The surface that this nanobody covered on its target, the ferrous iron transporter FeoA-like domain-containing protein from Tissierellia, combined a largely hydrophobic helix face, a run of strands with an accessible backbone edge, and a second helix bearing an acidic residue. Every structure and binding outcome described here came from a prediction model, and nothing was measured in an experiment.

Target sequence: MNLALVPLNEDFEIIKIKSIKDDAQKKLLNNMGFVEGALVSVVSESHGNLIVKIKGSRVAIGKDIAMRIMVNHI

Starting nanobody: QLQLVESGGGLVQAGGSLRLSCTASGRTYWMGWFRQGPGKEREFVALISRSGGITYYADSVKGRFTISRDNAKNTLYLQMNSLKSEDTAVYYCAASNIDNPRIIPLDYWGKGTRVTVSS

Modelled complex:
């Protein structure tokens, strides 16, 4: 299941991040804590953007990026 | 050390209007508004790019709320029209110090300004 499809306000574990061609985006995701094993939740979705909680921070990410973040239900 | 200070909150009748402001102490890129109603999680309201050319809104406010900014004054605005009782919340300003169109860390937050909509 990818992060763009999960129900809101539930914790999921990141299991895999599919390839992201833009190196700057890849590094930024990693620095924000989007790594395998990290807990993530989607708190809002609007017009192709997700507001995501990761490591206690809120990050707005595009739906195209969220579709590359594979997660499992805890 | 970026500081965000909200203002403009208050008591307003349902159907009324209110304009919120948020002044930043330095350069900002993406900025946004969030709100937290009694007993609820902080929810997204609106987001705006550095230039103001790209905006996003939560479905619950689209068509009623308008986000804008004045970069010369380092100030973010939220025009709230057709207010409903469910808009009652503490409204928070948020900002990113990174100019990225797809990944927007919202690491800077104000202390909030209270909006109460009476019926």
């Amino acid at each position: 299941m990818n992060l763009a499809l999960v129900p809101l306000n539930e914790d999921f574990e990141i299991i895999k991040i599919k390839s992201i061609k833009d190196d700057a985006q890849k590094k930024l995701l990693n620095n924000m804590g989007f790594v395998e094993g990290a807990l993530v939740s989607v708190v809002s979705e609007s017009h192709g953007n997700l507001i995501v909680k990761i490591k206690g921070s809120r990050v707005a990410i595009g739906k195209d990026i969220a579709m590359r973040i594979m997660v499992n239900h805890i | 050390q970026l500081q965000l200070v909200e203002s403009g909150g208050g008591l307003v009748q349902a159907g009324g209007s209110l304009r919120l402001s948020c002044t930043a102490s330095g350069r900002t890129y993406w900025m946004g508004w969030f709100r937290q109603g009694p007993g609820k999680e902080r929810e997204f309201v609106a987001l705006i790019s550095r230039s103001g050319g790209i905006t996003y809104y939560a479905d619950s406010v689209k068509g009623r709320f308008t986000i804008s900014r004045d970069n010369a004054k380092n100030t973010l605005y939220l025009q709230m029209n057709s207010l409903k009782s469910e808009d009652t919340a503490v409204y928070y300003c948020a900002a990113s110090n990174i100019d990225n169109p797809r990944i927007i860390p919202l690491d800077y937050w104000g202390k909030g300004t209270r909006v109460t909509v009476s019926s």

Residues are numbered sequentially along each chain, without an antibody numbering scheme. At the start, the binder's CDR3 loop lay along the strand edge, where its R102, I104 and L106 made backbone hydrogen bonds to target G62, A60 and R58, respectively. Binder I98, I103 and P105 met the helix carrying target Q25, L28, L29 and M32, while framework residues, including F34, F44 and Y56, covered the strands. Each mutant was made from and compared with the parent, meaning the best design up to that point.

The first mutant combined L106N and D107P, and per the model, binding moved sharply downward relative to the parent. Binder L106 had bonded through its backbone to target R58, while D107 had only grazed target M32 and S57. The mutant could not be placed reliably on the target. Either a polar side chain at 106 or a rigid proline beside it might have disturbed the strand pairing, and this mutant could not separate the two.

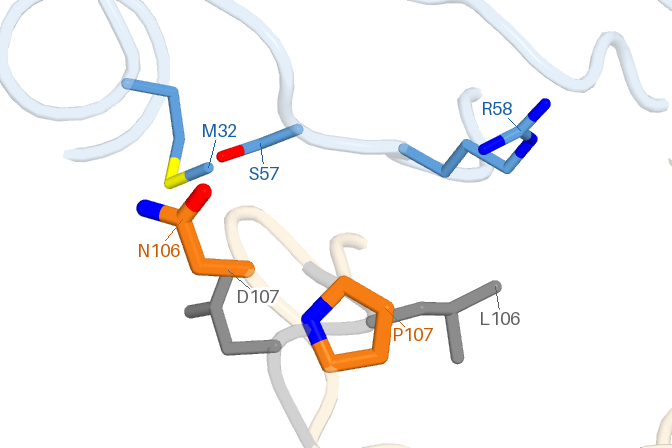
L106N and D107P laid onto the parent's pose near target M32, S57 and R58, with old side chains in gray, new ones in orange and target residues in blue. Throughout, dashed lines are the polar contacts of just the one model drawn; the text counts only contacts that most of the models share.

For N100A with R102F, the predicted verdict was strongly unfavorable. Binder R102 had formed a salt bridge with target D64 besides its backbone bond to G62, and N100 had brushed target Q25 and L28. No dependable pose emerged. Phenylalanine cannot form a salt bridge, which offered one explanation, although the alanine may also have contributed.

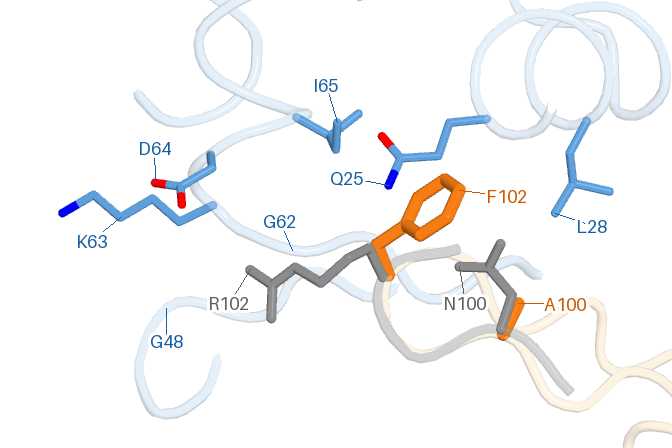
N100A and R102F with target Q25, L28, G62 and D64.

Next to the parent, the P105E mutant was predicted to bind far worse. The proline had rested against target M32, and with glutamate the binder's position became uncertain. Proline offers a compact nonpolar surface and restricts the backbone, and both properties probably suited a spot between two strand-pairing residues.

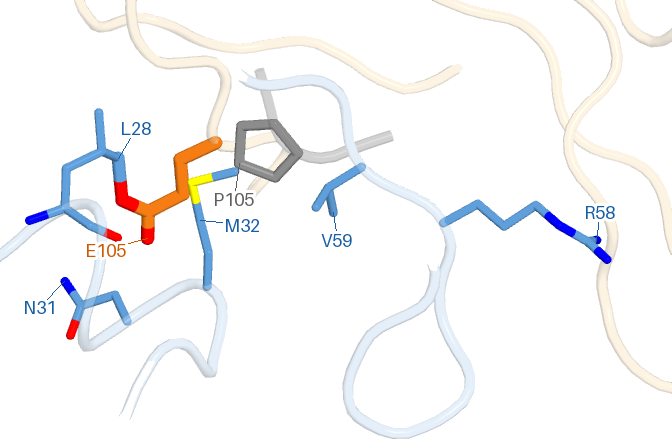
P105E with target L28, N31 and M32.

After R50E, modelled binding moved neither up nor down to any clear degree. Neither side chain at this CDR2 position kept a lasting contact with the target, which probably explained why even a charge reversal mattered so little. The parent kept R50.

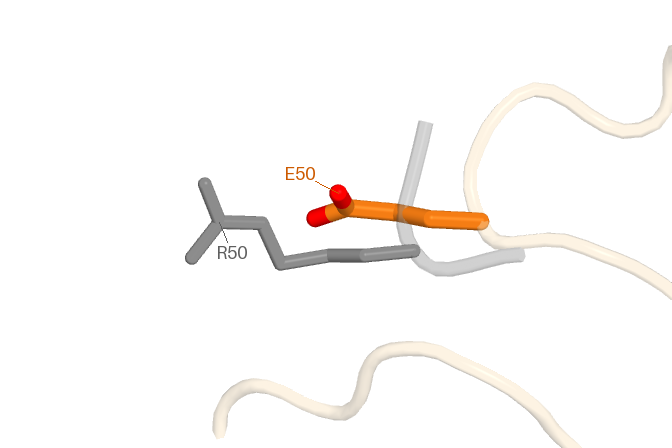
R50E, with no target residue near enough to be drawn.

For D107P alone, the computed verdict was neutral, and the substitution was not kept. The aspartate's faint contacts with target M32 and S57 disappeared at no evident cost. Since proline was tolerated here, the earlier loss with L106N and D107P pointed to L106N, either alone or in that combination.

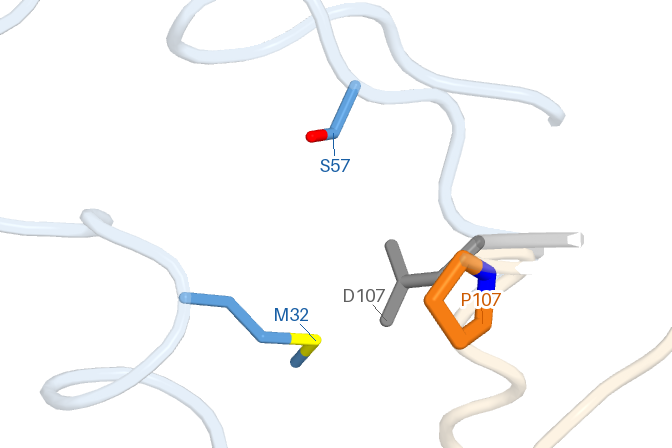
D107P with target M32 and S57.

The N100P mutant was expected to bind much worse than the parent. Binder N100 had only skimmed target Q25 and L28, so its contacts did not explain the loss, and the mutant gave no trustworthy complex to inspect. Proline may have prevented a backbone shape that the loop needed.

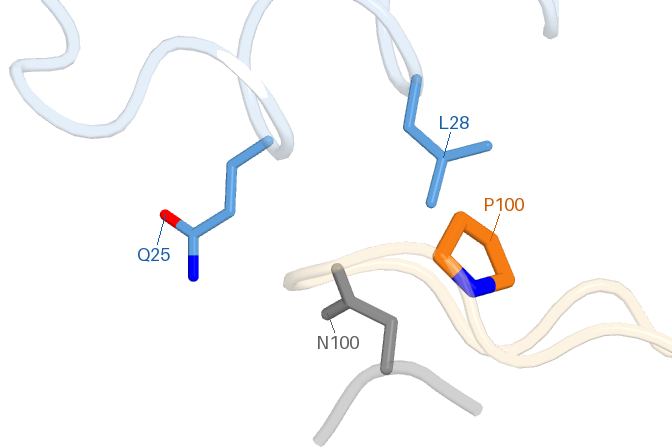
N100P laid onto the parent's pose beside target Q25 and L28.

With I104L and D107F together, predicted binding fell steeply. Binder I104 had both lain against target A60 and hydrogen bonded to its backbone, whereas D107 was peripheral. The model found no convincing arrangement for the mutant. Isoleucine branches close to the backbone and favors strand geometry more than leucine does, but the bulky phenylalanine could equally have been responsible.

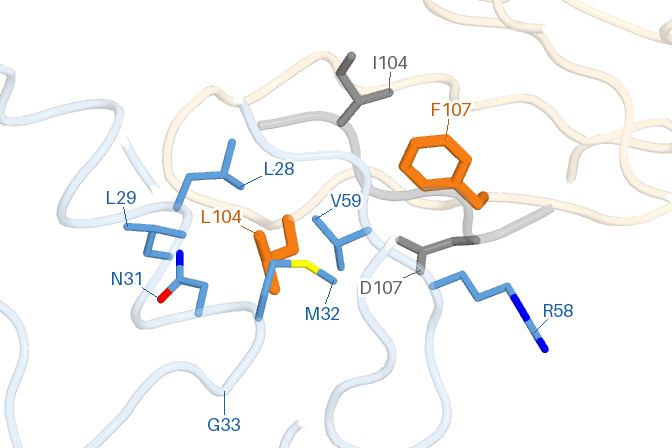
I104L and D107F laid onto the parent's pose near target L28, M32, R58 and V59.

For R102K with I103V, the predicted verdict was favorable, and this mutant became the parent. Binder K102 preserved the salt bridge to target D64 and the backbone bond to G62, and added close contact with Q25 and D64. The smaller V103 still met target Q25, L28 and L29, though in this model it no longer reached I61. Both substitutions conserved the chemistry while adjusting the shape, which may have eased the loop's fit. Neither was tested alone, so the gain belonged to the pair.

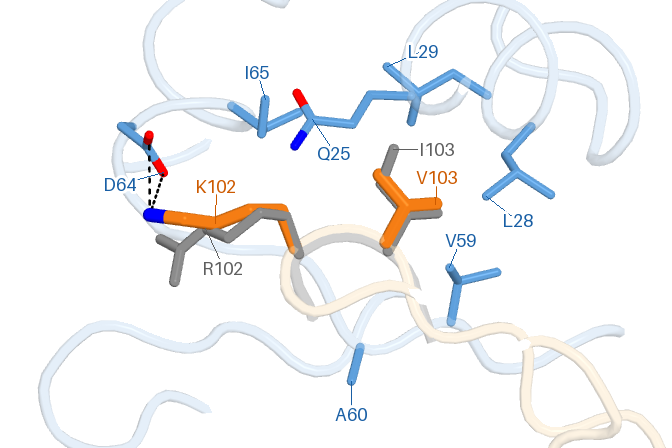
R102K and I103V with target Q25, L28, L29 and D64.

Against this new parent, the K102T mutant was predicted to bind far worse. Lysine had reached both Q25 and D64 of the target, whereas threonine is short and uncharged. Losing the salt bridge was a likely cause, although the modelled complex was too uncertain to show new contacts.

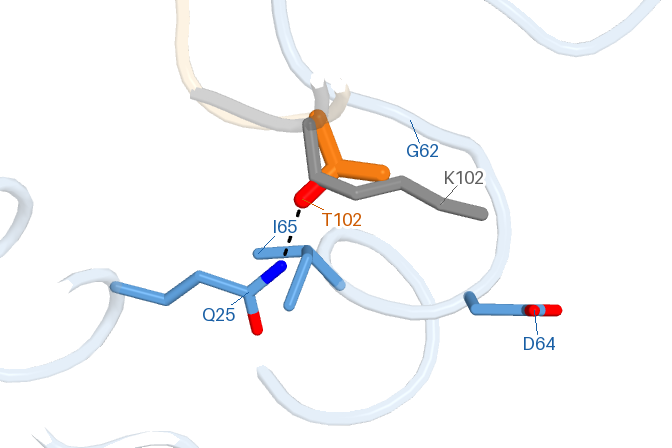
K102T with target Q25, G62, D64 and I65.

When N100P was made in the new parent, modelled binding again dropped sharply. Here binder N100 had sat more firmly against target L28, and the proline mutant had no well-defined placement. The same result in two backgrounds strengthened the inference that the loop depended on the shape or hydrogen bonding that asparagine allowed.

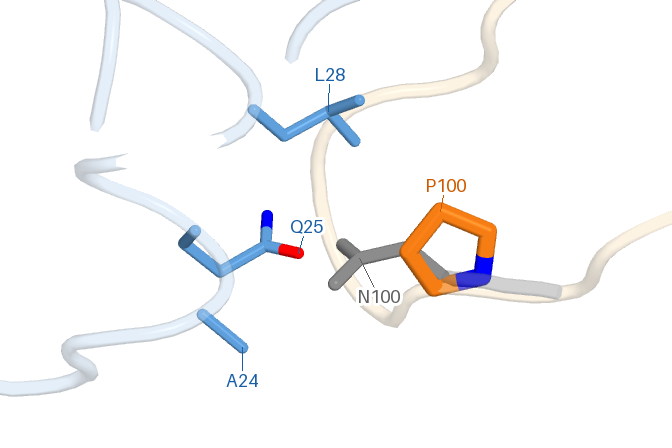
N100P with target A24, Q25 and L28.

For P105W, the computed verdict was heavily unfavorable. The proline's contact with target M32 gave way to a complex that the model could not resolve with confidence. Because a charged residue and a large aromatic one had both fared badly, proline's small size and backbone constraint seemed to matter more than hydrophobicity alone.

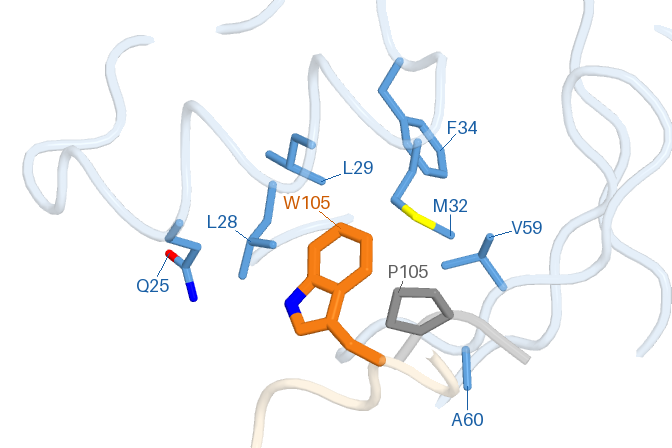
P105W with target L28, L29, M32 and V59.

Compared with the parent, the N100Y mutant bound far worse in the prediction. Asparagine had nestled against target L28, while tyrosine's contacts could not be established. Tyrosine lacks proline's backbone restriction, so rigidity could not be the whole explanation at this position. A small polar residue may simply have fitted this part of the loop better.

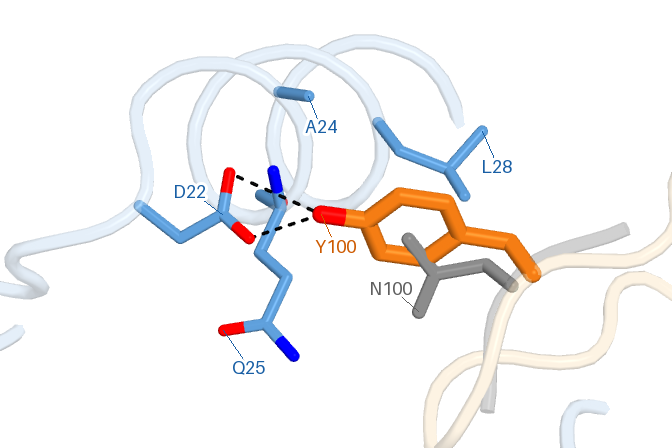
N100Y with target D22, A24, Q25 and L28.

After I104W, computed binding moved a long way downward. Isoleucine had lain over target A60 in the middle of the paired backbone segment, and the mutant yielded no reliable binding mode. A tryptophan there may have been too bulky for the two backbones to stay together.

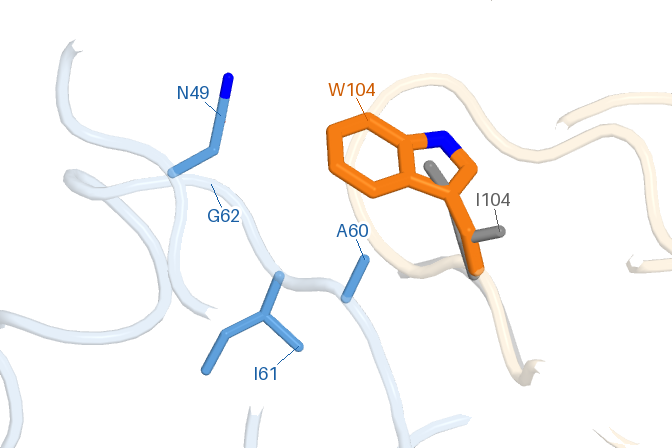
I104W with target N49, A60, I61 and G62.

The model's verdict on K102Y was strongly unfavorable. Tyrosine is long enough to offer some packing, but it lacks the positive charge with which lysine had engaged target D64. Its placement remained unclear, yet the outcome fitted the idea that size could not replace charge here.

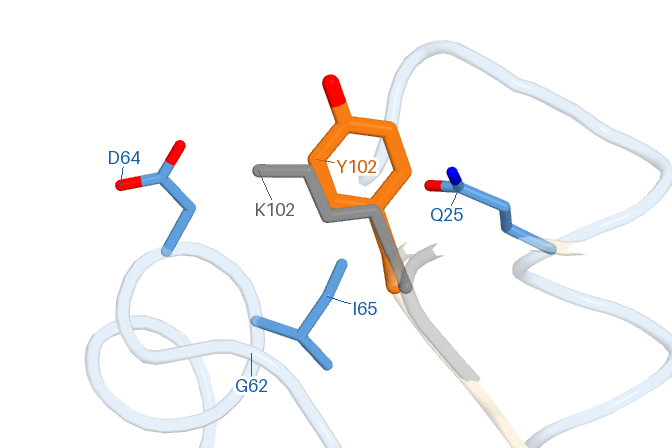
K102Y with target Q25, G62, D64 and I65.

The K102N mutant was predicted to bind worse than the parent. Asparagine can donate hydrogen bonds but cannot reproduce the salt bridge to target D64. The loss was less severe than with threonine or tyrosine, a difference that the contacts could not explain because this mutant also lacked a credible pose.

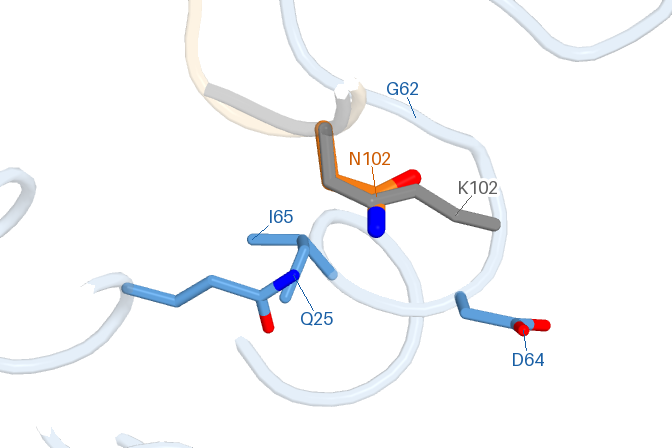
K102N with target Q25, G62, D64 and I65.

With V103F, predicted binding sank far below that of the parent. Valine had fitted against target Q25, L28 and L29, and the phenylalanine mutant could not be positioned with any certainty. The site had accommodated both isoleucine and valine, suggesting room for a branched aliphatic side chain but too little for an aromatic ring.

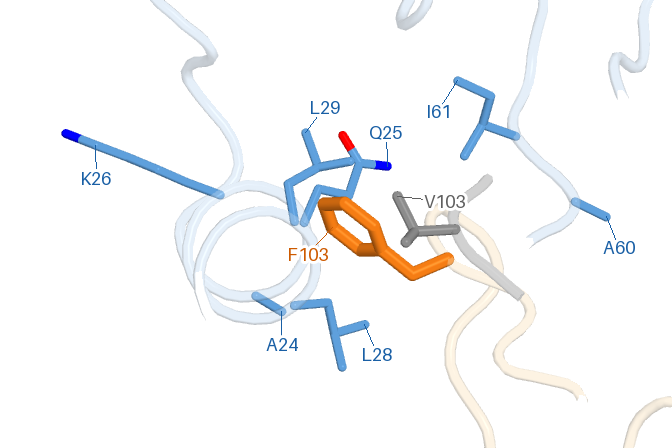
V103F laid onto the parent's pose among target Q25, L28, L29 and I61.

For I98V, the modelled verdict was favorable, and the substitution joined K102 and V103 in the parent. Binder residue 98 leaned on target L28 both before and after, so the contacts alone did not account for the gain. Trimming one carbon may have let the loop settle more comfortably against the helix while keeping the hydrophobic contact.

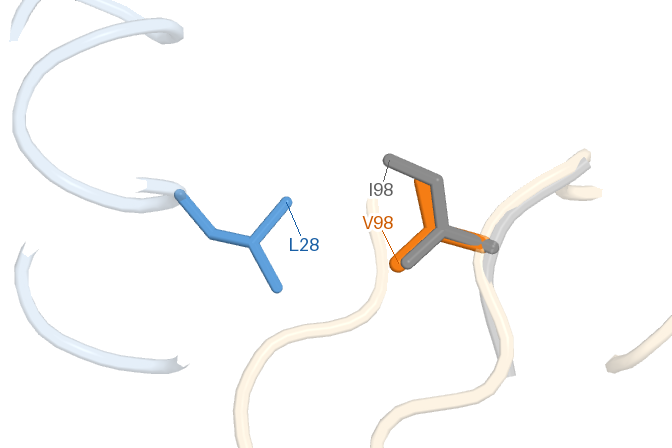
I98V with target L28.

Next to that parent, the N97D mutant was expected to bind about equally well. Although adjacent to V98 in the binder, neither asparagine nor aspartate engaged the target consistently, so the added charge probably had little to act on. The substitution was not carried forward.

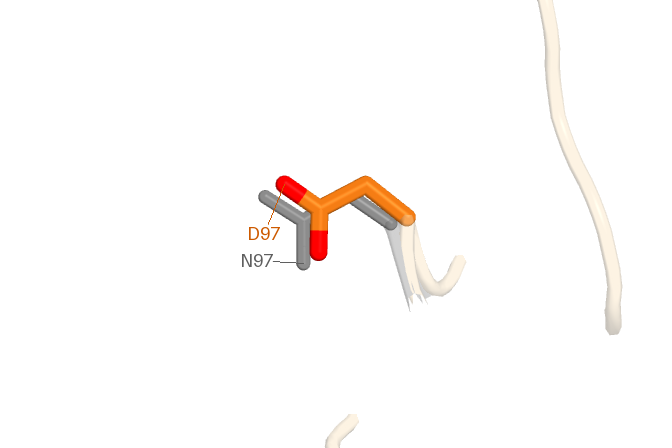
N97D, with no target residue close enough to appear.

After Y56R, per the model, binding moved sharply upward, and the mutant became the parent. This binder position lay just past CDR2, facing target N49. The tyrosine had hydrogen bonded to N49 in the starting design but only rested against it in the immediate parent, whereas arginine did both. Elsewhere, binder D59 gained a hydrogen bond to target S46, and binder K102 lost its backbone bond to target G62. Arginine's long, flexible side chain and hydrogen bond donors probably suited this polar patch, and the other changes suggested a small shift in how the binder sat.

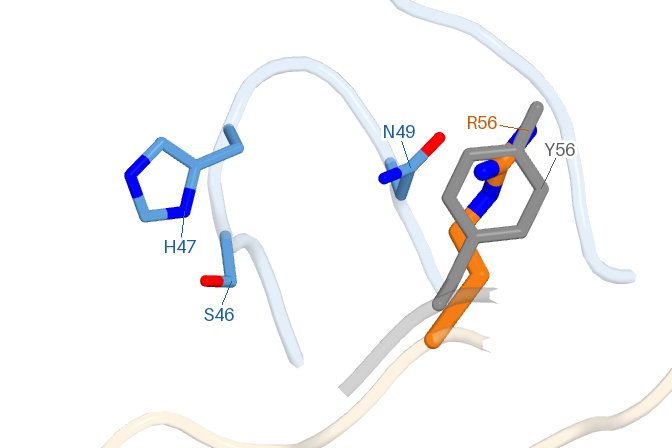
Y56R with target S46, H47 and N49.

The best design overall carried Y56R, I98V, R102K and I103V. It was predicted to bind far better than the starting nanobody, and its interface was modelled with confidence.

Final nanobody: QLQLVESGGGLVQAGGSLRLSCTASGRTYWMGWFRQGPGKEREFVALISRSGGITRYADSVKGRFTISRDNAKNTLYLQMNSLKSEDTAVYYCAASNVDNPKVIPLDYWGKGTRVTVSS

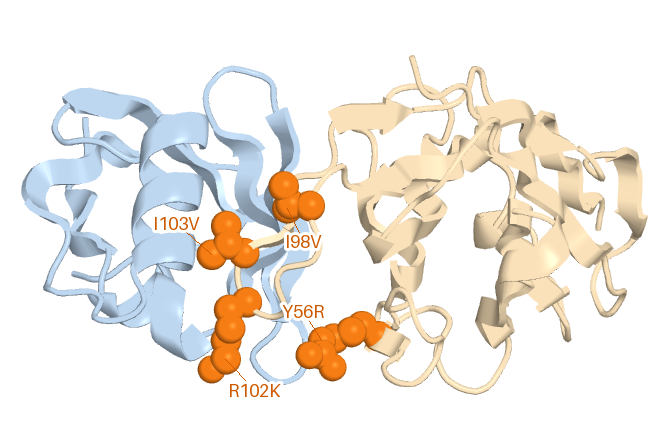
The whole final complex, with the target in pale blue, the binder in pale orange and the side chains that differ from the start as orange spheres.

Taken together, the predictions favored a binder whose CDR3 paired with the target's strand edge, through I104 at target A60 and L106 at target R58, while presenting compact side chains to the helix. That meant valine at 98 and asparagine at 100 against target L28, a small branched residue such as valine at 103 against target Q25, L28, L29 and I61, and proline at 105 against target M32. They also favored a positive charge at 102 for target D64, and arginine at 56 for target N49, accompanied by the hydrogen bond from binder D59 to target S46.

Framework positions that were never varied completed the final interface. Binder F34 and F44 covered target I51, binder F34, R42 and W109 met target R58, and binder E41 formed a salt bridge with target K53.

The predictions argued against uncharged residues at 102, aromatic bulk at 100, 103, 104 or 105, proline at 100, glutamate at 105 and probably asparagine at 106. Single substitutions at 50, 97 and 107, which had little or no contact with the target, made little difference. Within CDR3, predicted gains came only from conservative substitutions that slightly reduced side-chain size, while the largest gain came outside that loop, at the polar patch around target N49.